Side-chain requirements for a nanobody against a DUF427 protein

The site on the DUF427 domain-containing protein from Goekera deserti poses a mixed chemical problem. Its strands and loops place aromatic rings among charged and polar groups, so a binder must cover nonpolar surface while compensating polar atoms for the water they lose. All structures and binding changes described here are computational predictions, not experimental observations.

Target sequence: MTTARWNGTVIAESDDIVTVEGNAYFPRESVVGDVLRPSATTSHCPWKGEASYFSLEVDGKTNTDAVWTYDAPKDAAAEITGRLAFWKGVEVS

Starting nanobody: QVQLVESGGGLVQAGGSLRLSCAASGSLSNVNAMGWYRQAPGKQRELVAAINSNGHAVYADSVKGRFTLSRDNAKNTVYLQMNSLKPEDTAVYYCNVRVYYNYWGQGTQVTVSS

Predicted complex (target, then binder):
Amino acid sequence: MTTARWNGTVIAESDDIVTVEGNAYFPRESVVGDVLRPSATTSHCPWKGEASYFSLEVDGKTNTDAVWTYDAPKDAAAEITGRLAFWKGVEVS
Amino acid sequence: QVQLVESGGGLVQAGGSLRLSCAASGSLSNVNAMGWYRQAPGKQRELVAAINSNGHAVYADSVKGRFTLSRDNAKNTVYLQMNSLKPEDTAVYYCNVRVYYNYWGQGTQVTVSS
Repeated sequence: MTTARWNGTVIAESDDIVTVEGNAYFPRESVVGDVLRPSATTSHCPWKGEASYFSLEVDGKTNTDAVWTYDAPKDAAAEITGRLAFWKGVEVS
Repeated sequence: QVQLVESGGGLVQAGGSLRLSCAASGSLSNVNAMGWYRQAPGKQRELVAAINSNGHAVYADSVKGRFTLSRDNAKNTVYLQMNSLKPEDTAVYYCNVRVYYNYWGQGTQVTVSS
């Protein structure tokens, strides 16, 4: 069982993790509660493609762009399609 | 196990500059995010700047335009160039590296006098 926490609150947990570049990629459905907020932020990775971002909102606090996903990755990254990775102080354990 | 060594802190006059560096060593494969957090006395640790494995960099609003994060992937080293320093930048600055778990350095003190 792999768990993602922010500020002590569990925001995702799953046994179904794909690890790429040291990032634990969680299934979208493993998110605990309504914590994801839409974001217009994107970034480009040469081999994975275009990442889209979500912000986290937990207990009235916001962690802007703390979550990313690849909804249409390049072929080499197909295994992470639609999964969520966390950064910006989100603890994975 | 990952070891982090921060350097470059110290005492500086307001308006001055400092450059922090953080070298990551140990079992380093797939280092995907590196950055800096800071903690002033009596305050929570806050993000200063970080860059992820997608090449996306973020900065705290209070440091935008003054601080620049850079990364040397060959050396697993991240740098924080801090210009136009203000007394409110006084804090212990911590390097953070993510290799699956988050790893933290011991911290380096930055003090900005008026």

Numbering is sequential along each chain rather than by an antibody scheme. Each trial modifies the reference, the best design so far, and is compared with it. The starting nanobody, which has no reliably modelled binding pose, is the first reference.

Trial 1, N30I/N52G/Y101M, is disfavored by the calculation. It alters all three binding loops, removing amides from CDR1 and CDR2 and an aromatic ring from CDR3. Neither design has a dependable pose, so contacts cannot explain the result.

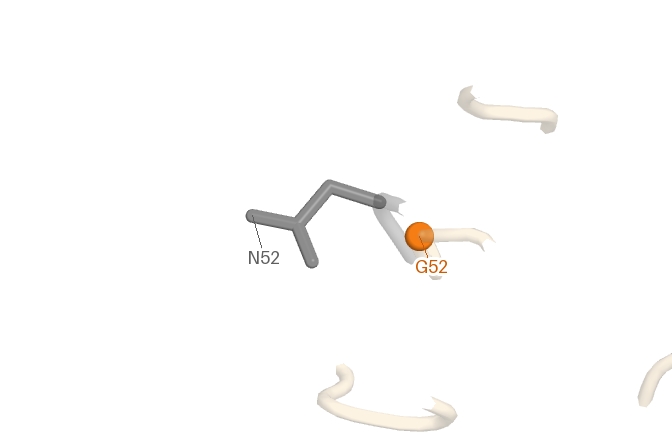
N52G is shown with the old side chain gray and the new residue orange; target residues, blue in close-ups, are too distant to be drawn. Here and below, any dashes link polar atoms that lie close in one sampled model; the text counts only contacts that most of the models share.

In trial 2, N30H/N102M leaves the calculated standing about the same. An imidazole in CDR1 and a thioether in CDR3 replace amides, but the binder's placement remains uncertain and neither change is kept.

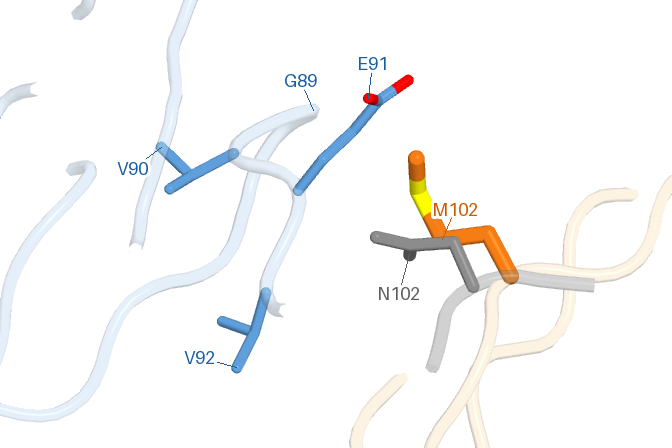
N102M is shown with target Gly89, Val90, Glu91 and Val92.

Trial 3 introduces A50W/I51M/Y100T, which the calculation disfavors. CDR2 gains a bulky indole and a flexible methionine while CDR3 loses a ring. No trustworthy pose emerges to show which matters.

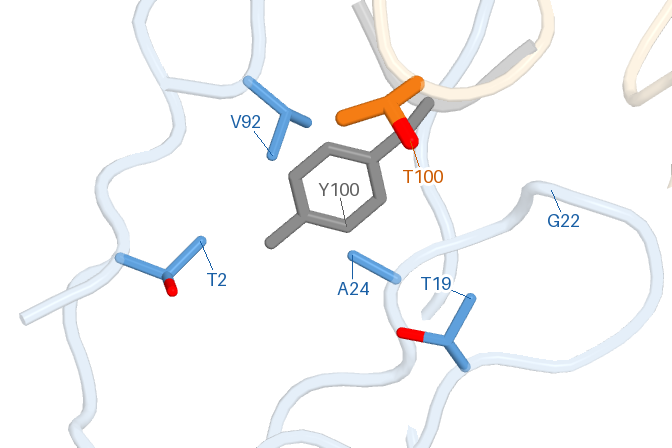
Y100T is shown with target Thr2, Thr19, Gly22, Ala24 and Val92.

The changes of trial 4, N54R/V58I/Y100R/Y101D, are disfavored. They put charges in place of a CDR2 amide and two CDR3 tyrosines, but without a settled pose the loss cannot be assigned to any interaction.

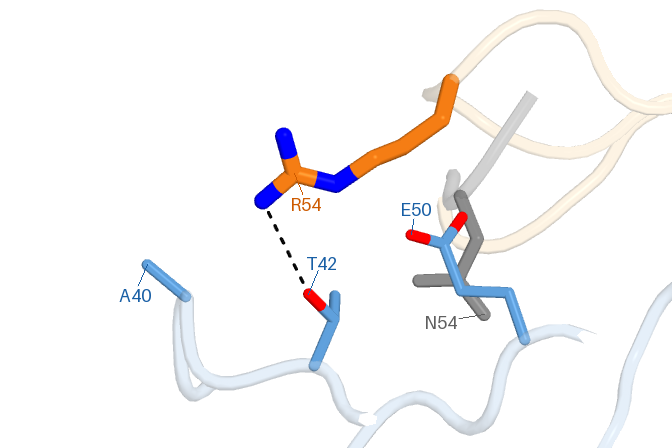
N54R is shown in an overlay with target Ala40, Thr42 and Glu50.

For trial 5, I51N/S53A/R98P/Y101F is disfavored by the calculation. Proline restricts the CDR3 backbone and removes a positive charge, while binder positions 53 and 101 lose hydroxyls. The binding geometry is still unresolved, and the starting nanobody remains the reference.

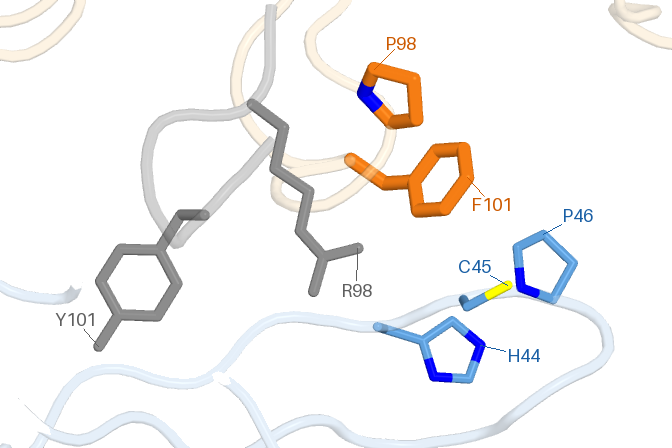
Y101F and R98P are shown in an overlay with target His44, Cys45 and Pro46.

Trial 6, S29F/G55Y/H56Y, is favored by the calculation and becomes the reference. A defined pose now appears. In CDR2, binder Tyr55 rests against target Cys45 and Pro46, where glycine had no side chain to offer. Binder Tyr56 lies against target Thr41, Tyr53, Asp65 and Trp87 and hydrogen-bonds to that aspartate. Tyrosine plausibly suits this mixed patch because its ring covers surface while its hydroxyl can serve a polar partner. Binder Phe29, in CDR1, makes no consistent contact. The contacts therefore point to the tyrosines, although no change is tested alone.

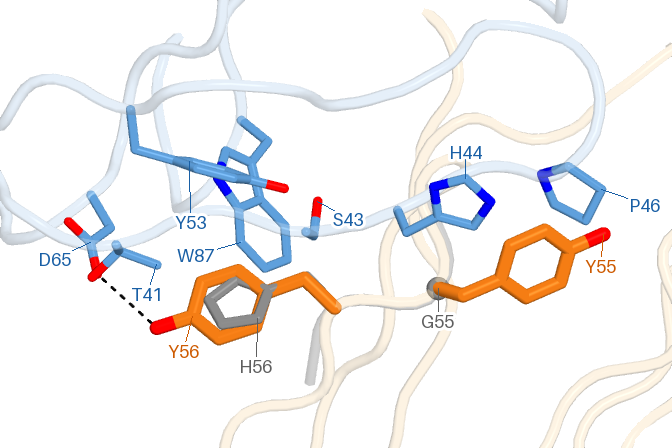
H56Y and G55Y are shown with target Thr41, Pro46, Tyr53, Asp65 and Trp87.

In trial 7, V31P/A33V/M34R/Y101R is strongly favored, and all four changes are carried forward. In CDR1, binder Ala33 only grazes target Trp87, whereas Val33 sits against both Trp68 and Trp87, suggesting that a branched nonpolar group fills space beside the indoles. Binder Pro31 brushes target Glu21 as valine did, binder Arg34 has no regular partner, and binder Arg101 just reaches target Val92.

Unchanged binder residues also gain contacts. Framework Tyr37 hydrogen-bonds to the backbone of target Gly89, framework Leu47 meets target Lys88, and CDR2 Ala50 meets target Trp87. The gain may thus reflect better seating of the whole binding face and cannot be credited to Val33 alone.

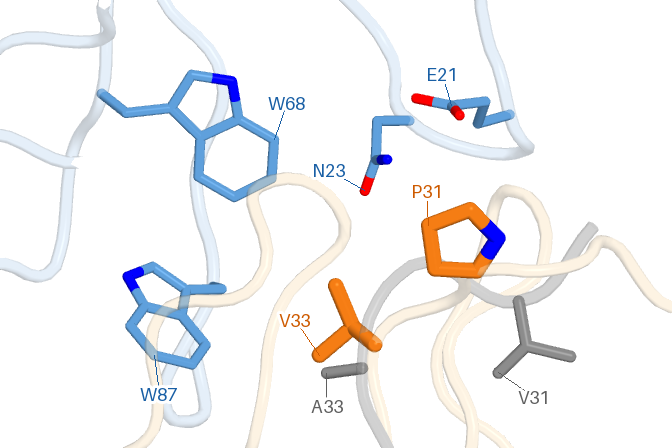
A33V and V31P are shown with target Glu21, Asn23, Trp68 and Trp87.

Trial 8 makes F29L/P31G/N54S/Y56V, and the calculation strongly disfavors it. In the reference, binder Asn54 hydrogen-bonds to target Lys48, Tyr53 and Tyr70 while fitting against Ala51, Trp68 and Tyr70. The shorter serine bonds only to target Ser43 and Tyr70. Binder Val56 retains only the contact with target Ser43, giving up the aromatic neighbors and the Asp65 bond, and binder Leu29 loses target Gly22. New backbone bonds from binder Gly31 to target Glu21 and Asn23 apparently cannot offset the thinner CDR2 interface.

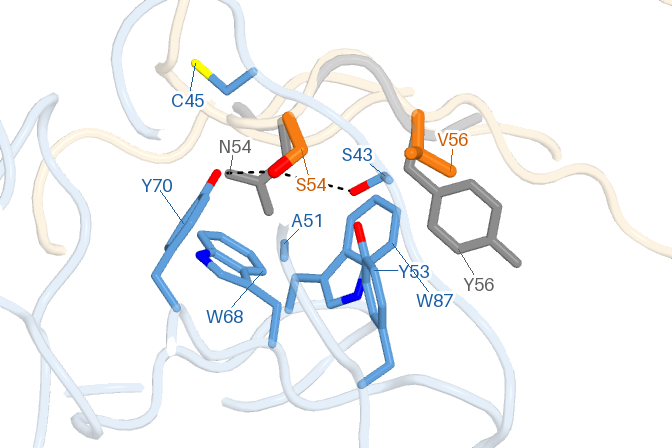
N54S and Y56V are shown with target Ser43, Tyr53, Trp68, Tyr70 and Trp87.

The combination in trial 9, N52V/V58Y/V99E, is strongly disfavored and leaves no reliable pose. In the reference, binder Asn52 hydrogen-bonds to target Tyr53 and touches Trp68 and Trp87, and a valine side chain cannot make that bond. Tyrosine may be too large where binder Val58 meets target Trp87 and Lys88, while binder Glu99 would bring a charge near target Gly22. Any of these could contribute.

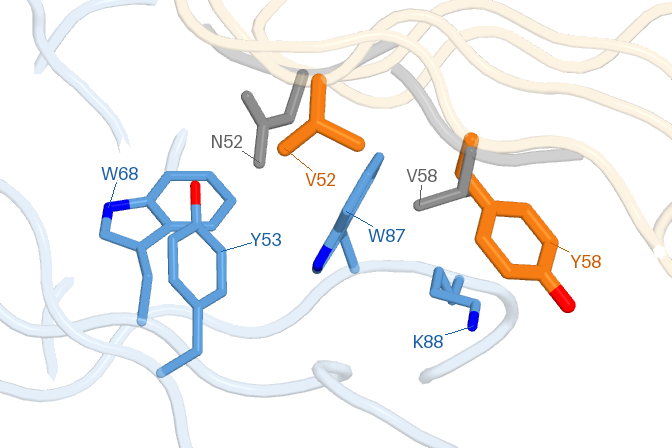
N52V and V58Y are shown in an overlay with target Tyr53, Trp68, Trp87 and Lys88.

Trial 10, A50K/I51D/Y100I/N102M, is disfavored by a wide margin, and its placement is uncertain. Charges replace nonpolar CDR2 residues beside target Trp87, probably a poor match there. In CDR3, methionine cannot reproduce the hydrogen bonds from binder Asn102 to target Glu91 and the Val90 backbone. N102M also appears in the neutral trial 2, but that reference has no defined interface to lose. Binder Tyr100 bonds to target Gly22 through backbone atoms, so the effect of isoleucine is harder to infer.

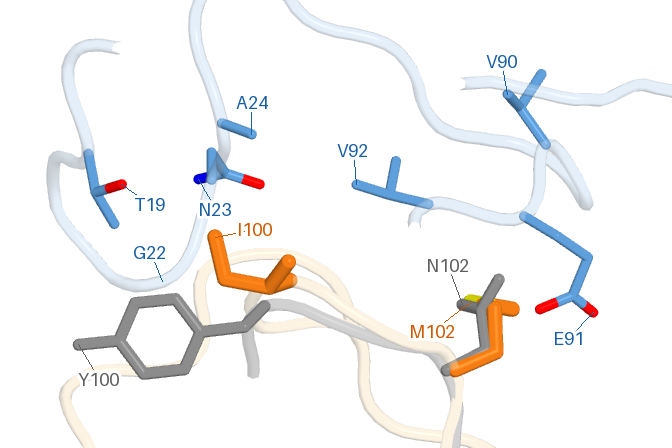
Y100I and N102M are shown in an overlay with target Gly22, Ala24, Val90, Glu91 and Val92.

With I51V/S53Y/Y100G, trial 11 is strongly disfavored by the calculation, although a pose persists. Tyrosine at binder position 53 keeps the serine's contact with target Glu21 and its backbone bond to target Lys48, but loses the hydrogen bond to target Asn23. Binder Gly100 no longer pairs with the backbone of target Gly22, perhaps because glycine loosens CDR3. Binder positions 50 and 51 lose touch with target Trp87, and binder Asn54 trades its bond to target Lys48 for a backbone bond to target Ser43. The disturbance thus spreads beyond the changed residues.

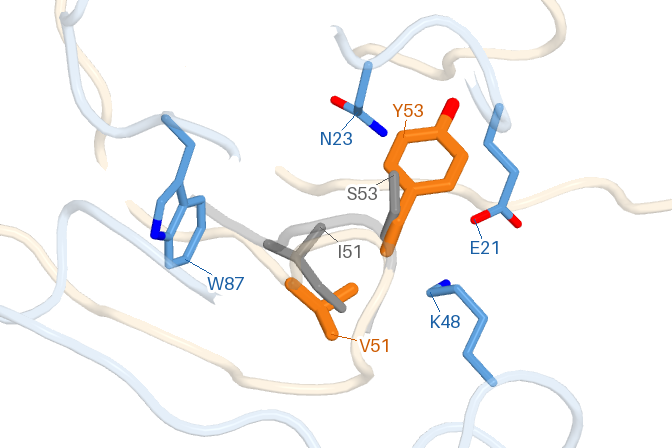
S53Y and I51V are shown with target Glu21, Asn23, Lys48 and Trp87.

Trial 12 introduces F29G/N54Q/Y55W, which the calculation strongly disfavors. No dependable pose remains. Glycine removes the binder ring that, in the reference, covers target Glu21 and Gly22. Glutamine preserves the amide of binder Asn54 but extends it by a methylene, which may misalign its hydrogen bonds. Tryptophan may fit less well than tyrosine against target Cys45 and Pro46.

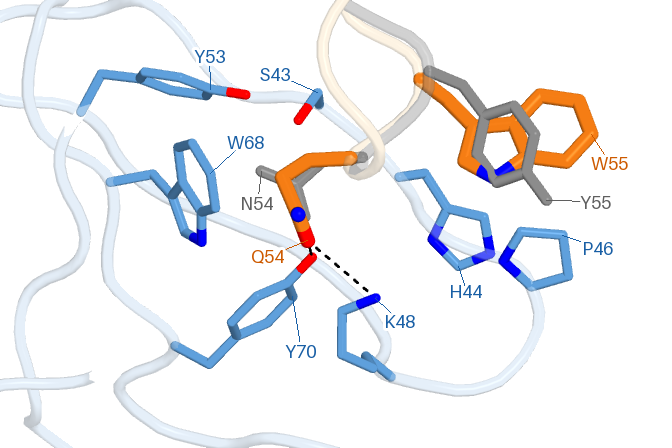
N54Q and Y55W are shown with target Ser43, Pro46, Lys48, Tyr53, Trp68 and Tyr70.

In trial 13, P31Y/V99A is favored by the calculation and becomes the reference. Binder Tyr31 skims target Glu21, and binder Ala99 skims target Gly22, much as their predecessors do. The contact gained lies elsewhere, in a backbone hydrogen bond from binder Asn54 to target Ser43. A small adjustment of the loops is possible, but the local contacts do not explain the improvement.

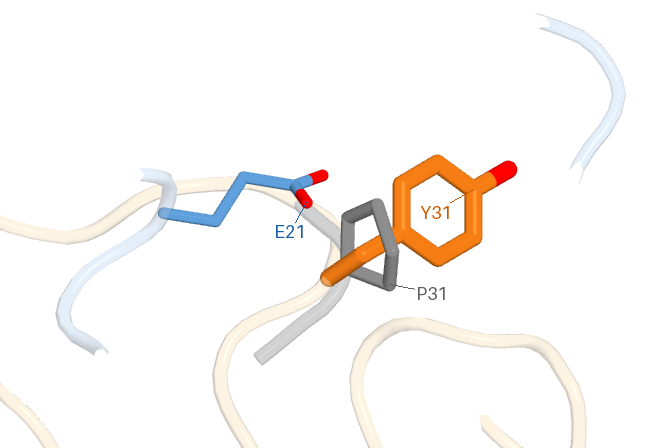
P31Y is shown with target Glu21.

The changes of trial 14, N52K/N54G/Y56Q/V58I, are strongly disfavored, and the binder can no longer be placed with confidence. All fall in CDR2. Lysine puts a long charged chain where a compact amide adjoins target Trp68 and Trp87. Glycine deletes the side chain that bonds to target Lys48, Tyr53 and Tyr70, and glutamine removes the ring beside target Thr41 and Asp65. Together they probably dismantle both packing and hydrogen bonding.

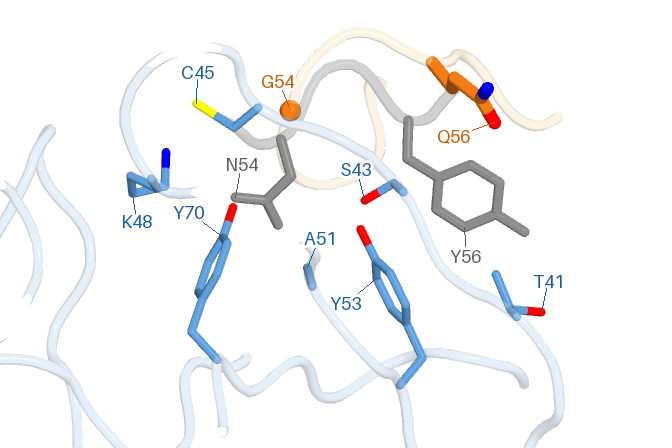
N54G and Y56Q are shown in an overlay with target Thr41, Ser43, Lys48, Tyr53 and Tyr70.

Trial 15, F29S/Y55D/N102S, is heavily disfavored by the calculation. Binder Ser29 and Asp55 make no lasting contact where the rings had covered target Glu21 and Gly22, and Cys45 and Pro46, respectively. Binder Ser102 still hydrogen-bonds to target Glu91 but loses the packing against it and the bond to the target Val90 backbone. Binder Tyr31 settles onto target Glu21, while binder Asn54 loses target Ser43 and Ala51. The smaller polar side chains appear to lack the necessary reach.

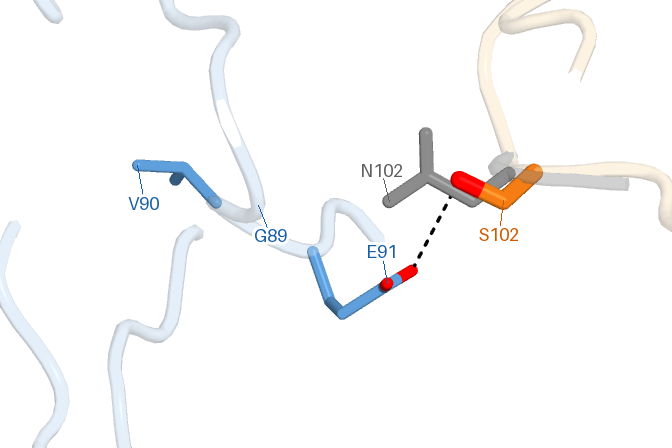
N102S is shown with target Gly89, Val90 and Glu91.

Trial 16 makes S53K/Y55W/Y56W/Y100S, and the calculation strongly disfavors it, finding no convincing pose. Three CDR2 side chains grow at once, which may crowd the loop, and position 56 loses the hydroxyl suited to target Asp65. Serine also removes the ring of binder Tyr100, which in the reference lies against target Ala24 and Val92 and hydrogen-bonds to target Thr2.

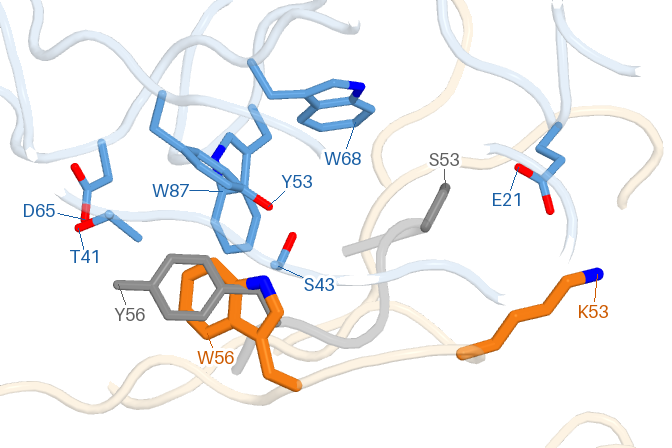
Y56W and S53K are shown in an overlay with target Glu21, Thr41, Tyr53, Asp65, Trp68 and Trp87.

The best design overall is that of trial 13, which carries S29F/V31Y/A33V/M34R/G55Y/H56Y/V99A/Y101R. The calculation strongly favors it over the starting nanobody and predicts its interface with confidence.

Final sequence: QVQLVESGGGLVQAGGSLRLSCAASGSLFNYNVRGWYRQAPGKQRELVAAINSNYYAVYADSVKGRFTLSRDNAKNTVYLQMNSLKPEDTAVYYCNVRAYRNYWGQGTQVTVSS

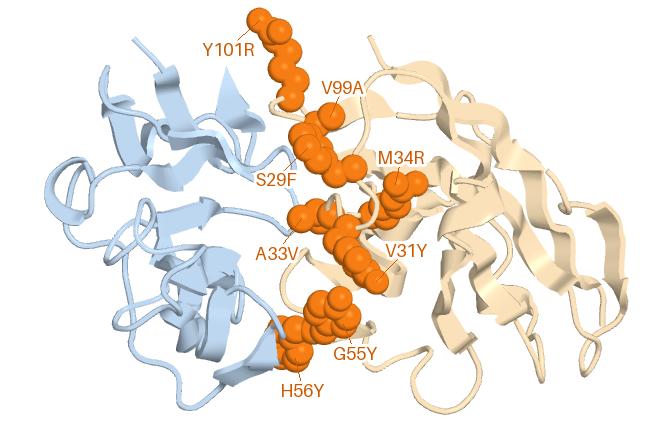
The whole final complex is shown with the target pale blue, the binder pale orange and side chains that differ from the start as orange spheres.

Against this target, the predictions favor an interface centered on CDR2. Binder Asn52, Ser53 and Asn54 supply compact polar groups that bond to target Asn23, Lys48, Tyr53 and Tyr70. Binder Tyr55 covers target Cys45 and Pro46, and binder Tyr56 combines aromatic packing with a bond to target Asp65. Around target Trp87, the favored designs place small nonpolar residues, namely binder Val33, Ala50 and Val58.

On the flanks, the predictions favor rings at binder positions 29 and 100, near target Gly22, and an amide at binder position 102 that reaches target Val90 and Glu91. Binder Asn32, Tyr37 and Arg98 add hydrogen bonds to the target backbone, though none is varied in a design with a defined pose. Because every trial combines changes, these preferences are inferences. The calculation argues against combinations that shrink the contacting rings, enlarge the CDR2 tyrosines to tryptophan, resize the polar residues at binder positions 52 to 54, or introduce charge beside the target's tryptophans.